# A helical minibinder against phosphoribosylglycinamide formyltransferase 1

The target, phosphoribosylglycinamide formyltransferase 1 from Bacteroidota: MAQNASKPHILVAILASGSGSNAAAIVDYFQGHNFVRVVGIWTNKPNAGVVQRDAGVPVHVFIPGEDDAKLLTAWQDMGVTAVALAGYLKAVPLAWIEAFSGRMLNVHPALLPKYGGAGMYGIHIHRAVIASGETISGLTVHEVSEHYDEGPIYFQCPVSVRPEDQPEDLQARILKAEHWAFPRVLEAVLLNKPLPNPSECPA

The starting binder, 84 residues long: SSFKNLTPEEKEDLRERAEGIYNELKDIAKERGMELIPFEELPPNPKLTDEQFEELAKAIGEERVKIAIAVLNIILEELKEADQ

Predicted complex (target, then binder):
Amino acid sequence: MAQNASKPHILVAILASGSGSNAAAIVDYFQGHNFVRVVGIWTNKPNAGVVQRDAGVPVHVFIPGEDDAKLLTAWQDMGVTAVALAGYLKAVPLAWIEAFSGRMLNVHPALLPKYGGAGMYGIHIHRAVIASGETISGLTVHEVSEHYDEGPIYFQCPVSVRPEDQPEDLQARILKAEHWAFPRVLEAVLLNKPLPNPSECPA
Amino acid sequence: SSFKNLTPEEKEDLRERAEGIYNELKDIAKERGMELIPFEELPPNPKLTDEQFEELAKAIGEERVKIAIAVLNIILEELKEADQ
């Protein structure tokens, strides 16, 4: 493996509000990576599952609104230039969006523009998908903009909805695809490489 | 079968989500000259009139309107069951 010791890593911060499984998948993917390093995970929920994980990077708790400017300053002082929203459920301050323009990405458990907008997250999306009779759902990785789910779409992976699915079955299948897709899309965007092929997405 | 009771934090999260979904529709309707009732005044299974649906659909498409109402009702039903 060729070494390029003079090139700095692209430093990534991760935000999460829940179990942190996407955050863990991102950290795991970039472990030992030559060009991208995850510096930490930040959560607004001191009791969330992500705090209990041995994620392999520091996990920090912050208070949305109160800590927004302080956190932005801390990230800039660390040299963070990219942010991944991995199940972060609070509004993103405009100052963060402006600071990380083009390098703030989110994963959403549906095929946007369907099921986007305020409040559109979690198991209730999958219940609605199943109730509607849809046979295909999926995930979307997109750039965060001022209107949360309305930024440019980088990647979508279709995921089958099976006749016997409970909402939890569909959610788990999509989550597996998210764990595969989000790190790879992050890498492609940050390193200006081709996006992954949707046909390689699992499920 | 029995339903698991939600914690106060979980109930508040679901309420905020339902309110967010509904207020997004309310704001769109207002921009189109139509006033929807406040979230706190909604009946247990809210529905749009045909006129309300049509005006919202002109703005954001029929499918997005249907999805928003479907998810709203799923959340409101869960909240109702948790309050019993």
């Amino acid at each position: 493996m060729a070494q390029n010791a003079s090139k700095p890593h692209i430093l990534v911060a991760i935000l999460a509000s829940g179990s942190g499984s996407n955050a863990a998948a991102i950290v795991d993917y970039f472990q030992g990576h030559n060009f991208v390093r995850v510096v930490g995970i930040w959560t607004n929920k001191p009791n969330a599952g992500v705090v209990q994980r041995d994620a392999g990077v520091p996990v920090h708790v912050f208070i949305p609104g109160e800590d927004d400017a302080k956190l932005l300053t801390a990230w800039q002082d660390m040299g963070v230039t990219a942010v991944a929203l991995a199940g972060y459920l609070k509004a993103v301050p405009l100052a963060w969006i402006e600071a990380f323009s083009g390098r703030m990405l989110n994963v959403h458990p549906a095929l946007l523009p369907k099921y986007g907008g305020a409040g559109m997250y979690g198991i209730h999306i999958h219940r609605a998908v199943i109730a509607s009779g849809e046979t295909i759902s999926g995930l979307t990785v997109h750039e965060v903009s001022e209107h949360y789910d309305e930024g440019p779409i980088y990647f979508q992976c279709p995921v089958s909805v099976r006749p016997e699915d409970q909402p939890e079955d569909l959610q788990a299948r999509i989550l597996k695809a998210e764990h595969w897709a989000f790190p790879r899309v992050l890498e492609a965007v940050l390193l200006n490489k081709p996006l992954p092929n949707p046909s390689e997405c699992p499920a | 079968s029995s339903f698991k009771n939600l914690t106060p934090e979980e109930k508040e999260d679901l309420r905020e989500r339902a309110e967010g979904i509904y207020n997004e529709l309310k704001d769109i309707a207002k921009e189109r000259g139509m006033e929807l009732i406040p979230f706190e005044e909604l009946p247990p299974n809210p529905k749009l009139t045909d006129e309300q649906f049509e005006e919202l659909a002109k703005a954001i498409g029929e499918e997005r309107v249907k999805i928003a109402i479907a998810v709203l009702n799923i959340i409101l039903e869960e909240l109702k069951e948790a309050d019993q």

The site centered on a glycine-rich target loop, P113 to Y121, and the adjoining helix bearing H124, R127 and A128. The binder's first helix lay against the loop around G119 to Y121, while its third helix ran from the target's K114 and Y115 to that adjoining helix.

All structures and binding effects here were predicted by models, and none is an experimental finding. Each mutant was made from the running best, initially the starting binder, and compared with it.

## The glycine-rich loop and its flanking charges

The first mutant changed R to Q at position 17 and E to W at position 24, a pair predicted to be highly beneficial for binding. In the first helix, R17 had hydrogen-bonded to the target's H124 and Y121 backbone. Q17 gave up H124 but bonded to the backbone of both G119 and Y121. W24 lay against the target's G117 and A118, which E24 had only grazed. Elsewhere, binder R64 engaged target P113 and K114, and binder D13 lost its hydrogen bond to Y121. An amide and a flat ring plausibly suited this exposed backbone, though neither could be credited alone. This became the running best.

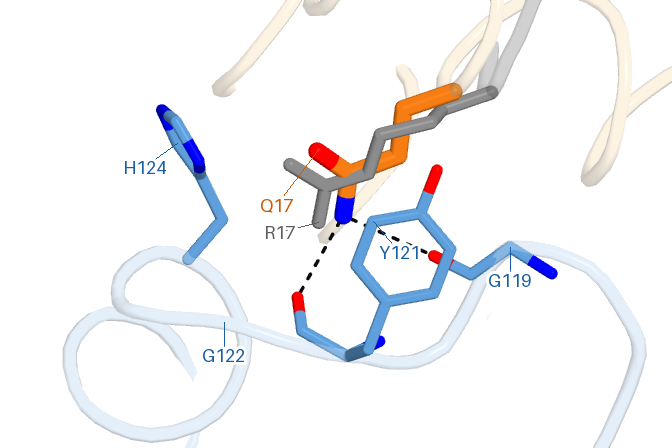
R to Q at position 17, with the old side chain gray, the new one orange, and target G119, Y121, G122 and H124 blue. These views use one predicted model apiece and draw its polar contacts as dashes; only those that persist from model to model count as bonds in the text.

Changing E to T at position 9 and E to H at position 78 seemed very unfavorable to predicted binding. E9 had formed a salt bridge with the target's K45, while E78, in the third helix, had paired with R127 and hydrogen-bonded to H124. The mutant could not be placed reliably, perhaps because two charge pairs were removed at once.

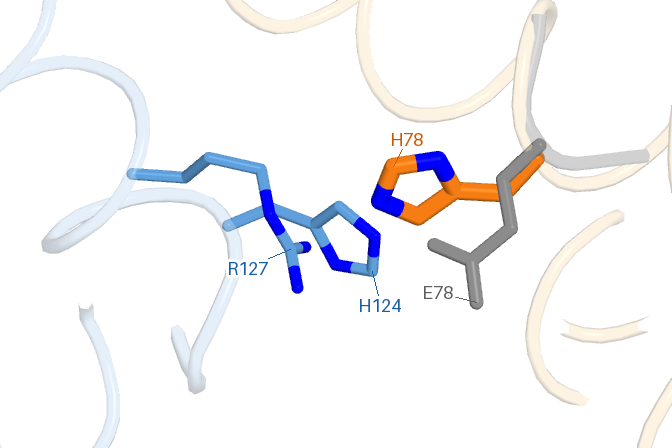
E to H at position 78, overlaid on the earlier design's pose, with target H124 and R127.

Next came Q to M at position 17 with W to Y at position 24, giving a much looser predicted binder than the running best. No dependable complex emerged. Methionine lacks the amide that had bonded to the target loop, and tyrosine offers less ring surface, so either could have contributed.

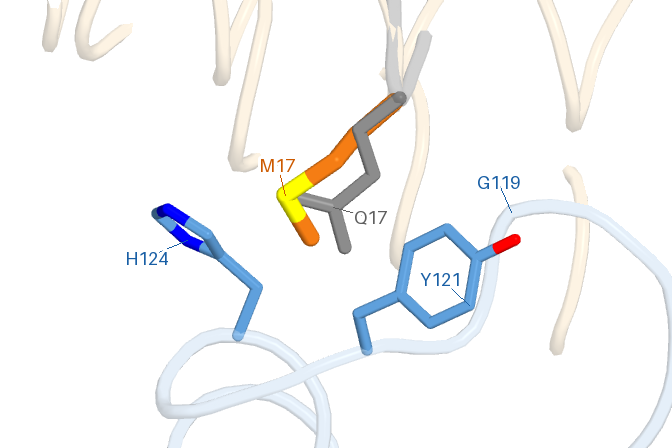
Q to M at position 17, with target G119, Y121 and H124.

The mutant with only W to F at position 24 performed worse than the running best in the model. F24 still rested on the target's G117 and A118, but binder I74 lost touch with target H124 and R127. The larger ring may have helped seat the binder as a whole.

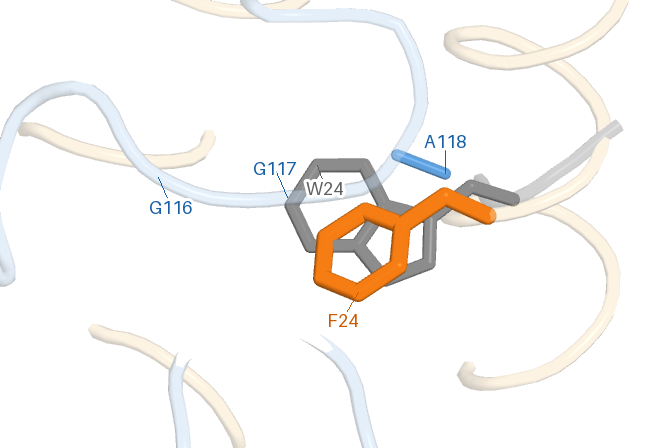
W to F at position 24, with target G116, G117 and A118.

## The periphery

Following M to E at position 34 and K to E at position 47, predicted binding was enhanced. Neither of these binder loop positions held a steady target contact before or after, so contacts did not explain the gain. Added negative charge may have suited a site bordered by lysines and an arginine. Both changes joined the running best.

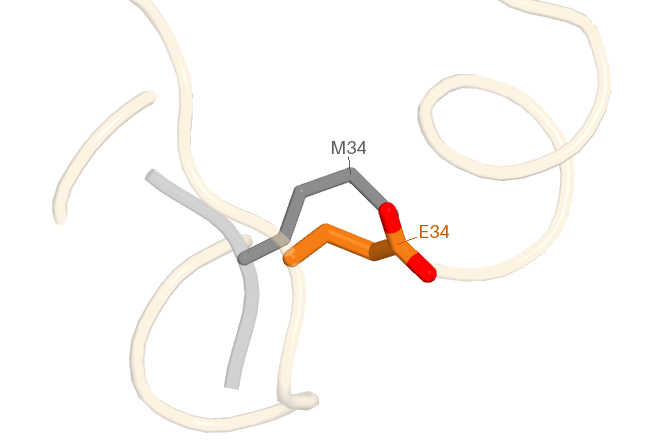
M to E at position 34, with no target residue near enough to draw.

Changing E to R at position 16 and R to H at position 64 was computed to be very harmful to binding. In the first helix, E16 had paired with the target's K90. In the third, R64 had paired with target E150, touched K114 and hydrogen-bonded to the P113 backbone. The model found no reliable arrangement, but arginine could have repelled K90, and the shorter, mostly neutral histidine probably could not replace R64.

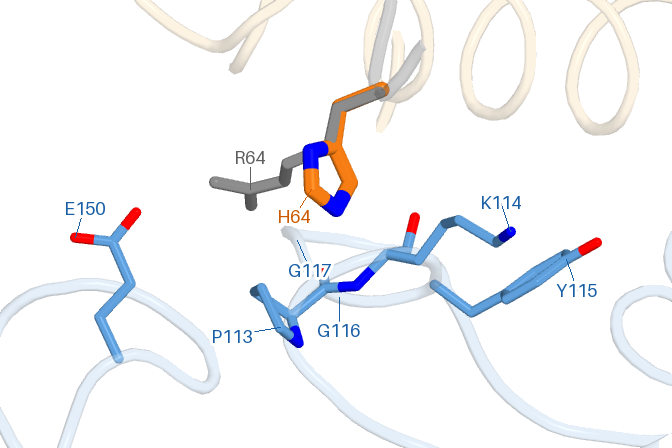
R to H at position 64, overlaid on the earlier design's pose, with target P113 to G117 and E150.

## The center of the interface

Placed in the running best, Q to I at position 17 appeared strongly unfavorable to modelled binding. This change alone left the binder without a trustworthy position on the target. Isoleucine's branched, nonpolar side chain cannot hydrogen-bond, which suggested that glutamine's bonds to the target's G119 and Y121 backbone mattered.

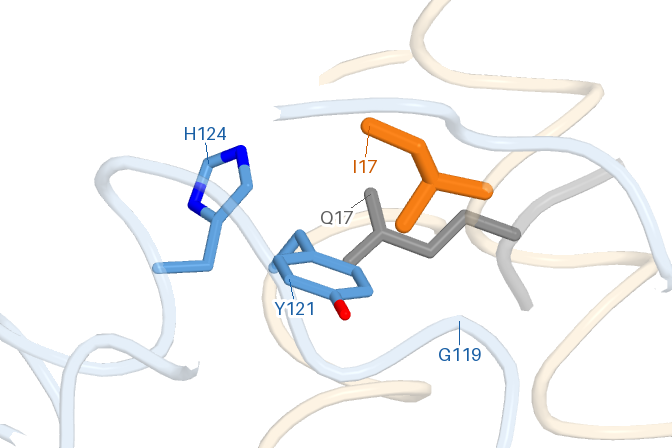
Q to I at position 17, with target G119, Y121 and H124.

The next mutant combined E to H at position 16 with I to R at position 21, and was expected to bind far more loosely than the running best. E16 had paired with target K90, and I21, also in the first helix, had nestled against target G119 and M120. The new geometry was uncertain, but losing a salt bridge while putting a charge on a nonpolar patch could have been costly.

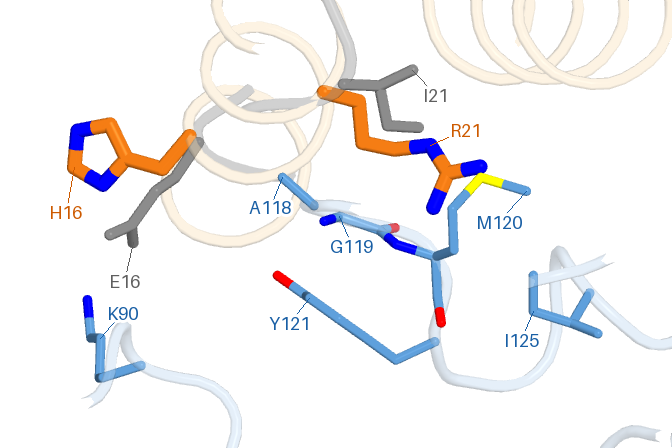
I to R at position 21 and E to H at position 16, overlaid on the earlier design's pose, with target K90, A118 to Y121 and I125.

With I to Y at position 67 and A to L at position 68, the binder performed far worse than the running best in the prediction. In the third helix, I67 had leaned on the target's K114 and Y115, and A68 had just brushed M120. No convincing complex formed, possibly because two larger neighbors crowded the loop.

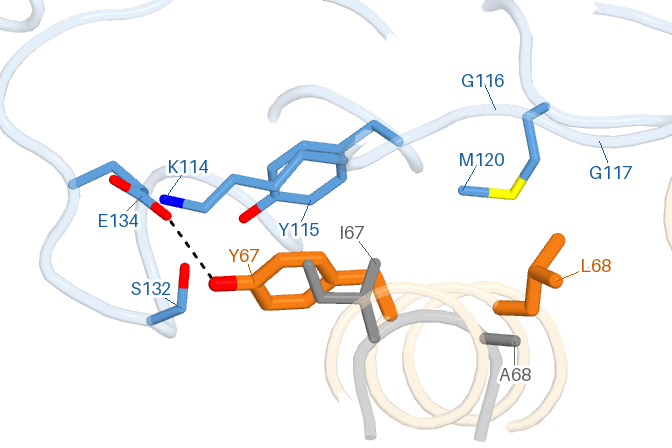
I to Y at position 67 and A to L at position 68, with target K114 to G117, M120, S132 and E134.

Following Q to H at position 17 and E to H at position 78, predicted binding was sharply reduced, and the binder's placement was unresolved. Histidine can hydrogen-bond, but its ring may not have met the target's G119 and Y121 backbone as glutamine had. At position 78 it offered no negative charge for target R127.

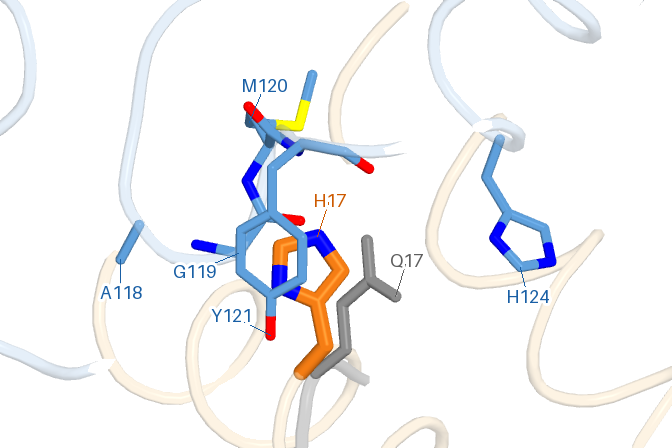
Q to H at position 17, overlaid on the earlier design's pose, with target A118 to Y121 and H124.

## The binder's N-terminal loop and first helix

For predicted binding, F to E at position 3 with W to L at position 24 was harmful. F3, in the binder's opening loop, had rested against the target's R127, whereas E3 found no lasting partner. W24 by now also reached target Y148, but L24 touched only G117 and A118. Binder E78 lost its salt bridge with R127 too, so the cost may have been shared between both ends of the site.

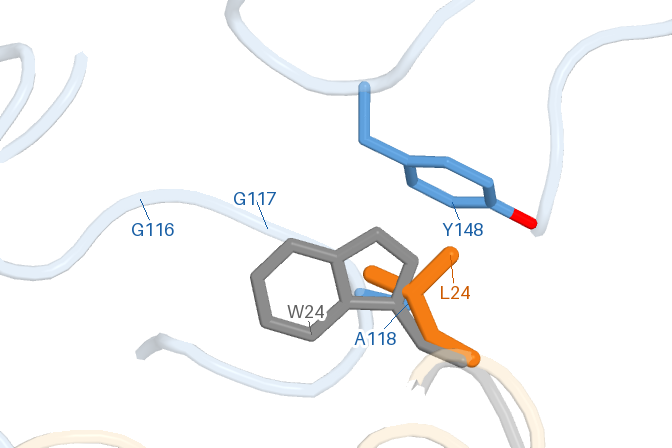
W to L at position 24, with target G116, G117, A118 and Y148.

Changing D to E at position 13 and A to L at position 68 seemed highly unfavorable to computed binding. E13 kept the salt bridge that D13 had made with the target's K45, and L68 pressed on target M120, which alanine had scarcely reached. These contacts did not explain the drop, although both mutants containing L68 had fared very badly.

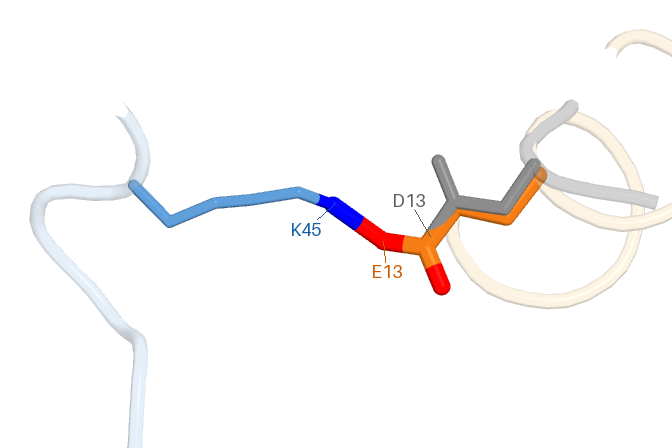
D to E at position 13, with target K45.

Q to E at position 17 was then evaluated with W to F at position 24, yielding a far looser predicted binder with no credible placement. W24 had covered target G117, A118 and Y148. F24 alone had cost less in an earlier running best, which cast suspicion on E17. Glutamate resembles glutamine in shape but cannot donate hydrogen bonds to backbone carbonyls.

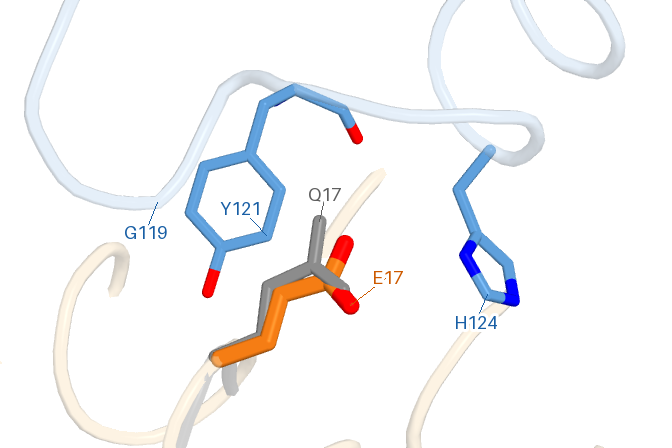
Q to E at position 17, overlaid on the earlier design's pose, with target G119, Y121 and H124.

## Around the target's Y115 and Y121

The mutant with I to A at position 67 performed better than the running best in the model. A67 kept contact with the target's Y115 but released K114, as did binder R64. Binder V71 gained contacts with target Y115 and H124, and binder E63 no longer sat near the like-charged target E134. Less bulk apparently let the third helix settle more comfortably. This change entered the running best.

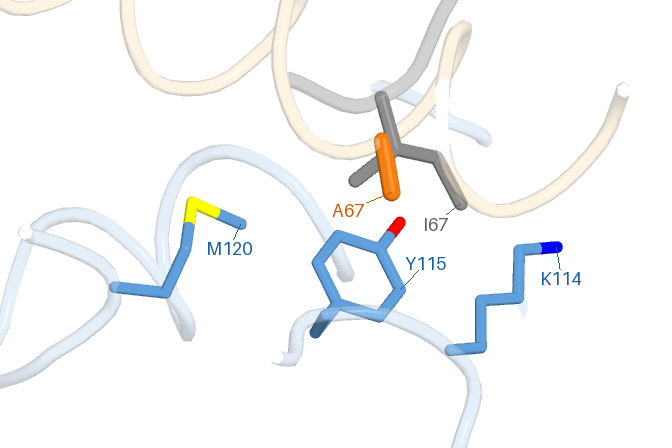
I to A at position 67, with target K114, Y115 and M120.

Following S to Y at position 2 and Q to S at position 17, predicted binding was reduced. S2 had only skimmed the target's R127, whereas Y2 lay against both I123 and R127. S17 still touched target G119 and Y121 but hydrogen-bonded only to G119. Binder D13, L14 and I21 gained interactions with target Y121, H124 and A118, respectively. These additions may not have offset serine's shorter reach, though neither change was tested alone.

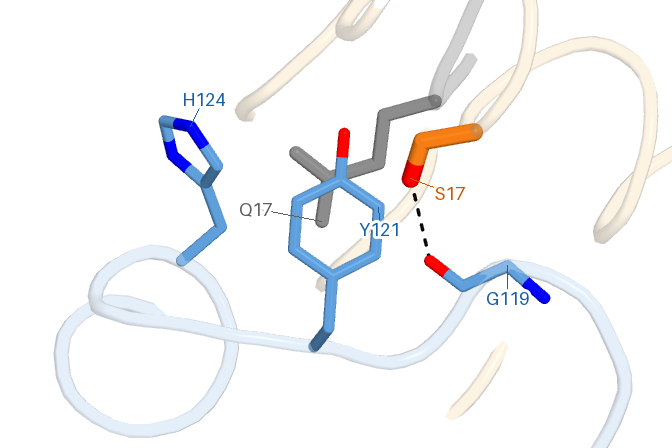
Q to S at position 17, with target G119, Y121 and H124.

## The whole interface

The overall best design carried Q17, W24, E34, E47 and A67. It was predicted to bind far better than the starting binder, with a confidently modelled interface.

Its sequence: SSFKNLTPEEKEDLREQAEGIYNWLKDIAKERGEELIPFEELPPNPELTDEQFEELAKAIGEERVKAAIAVLNIILEELKEADQ

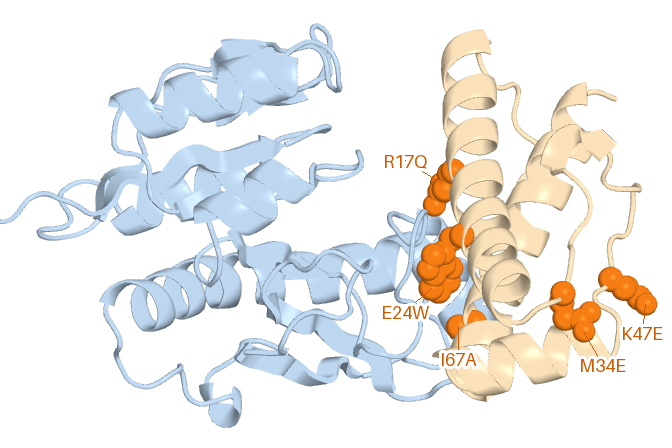
The final complex, with the target pale blue, the binder pale orange, and side chains that differ from the start as orange spheres.

On the binder's first helix, the predictions favored glutamine at 17 to bond with the target's G119 and Y121 backbone, and tryptophan at 24 to cover G117, A118 and Y148. On the third helix they favored a small side chain at 67, beside target Y115. Nonpolar I21, V71, I74 and I75 supplied further packing, although none was tested alone.

Paired changes gave less direct support for keeping the binder's E9, E16, R64 and E78 opposite the target's K45, K90, E150 and R127, respectively, and for acidic residues at binder positions 34 and 47. The predictions argued against replacing the amide at 17 or shrinking the ring at 24 and, more tentatively, against a charge at 21 or added bulk at 67 and 68.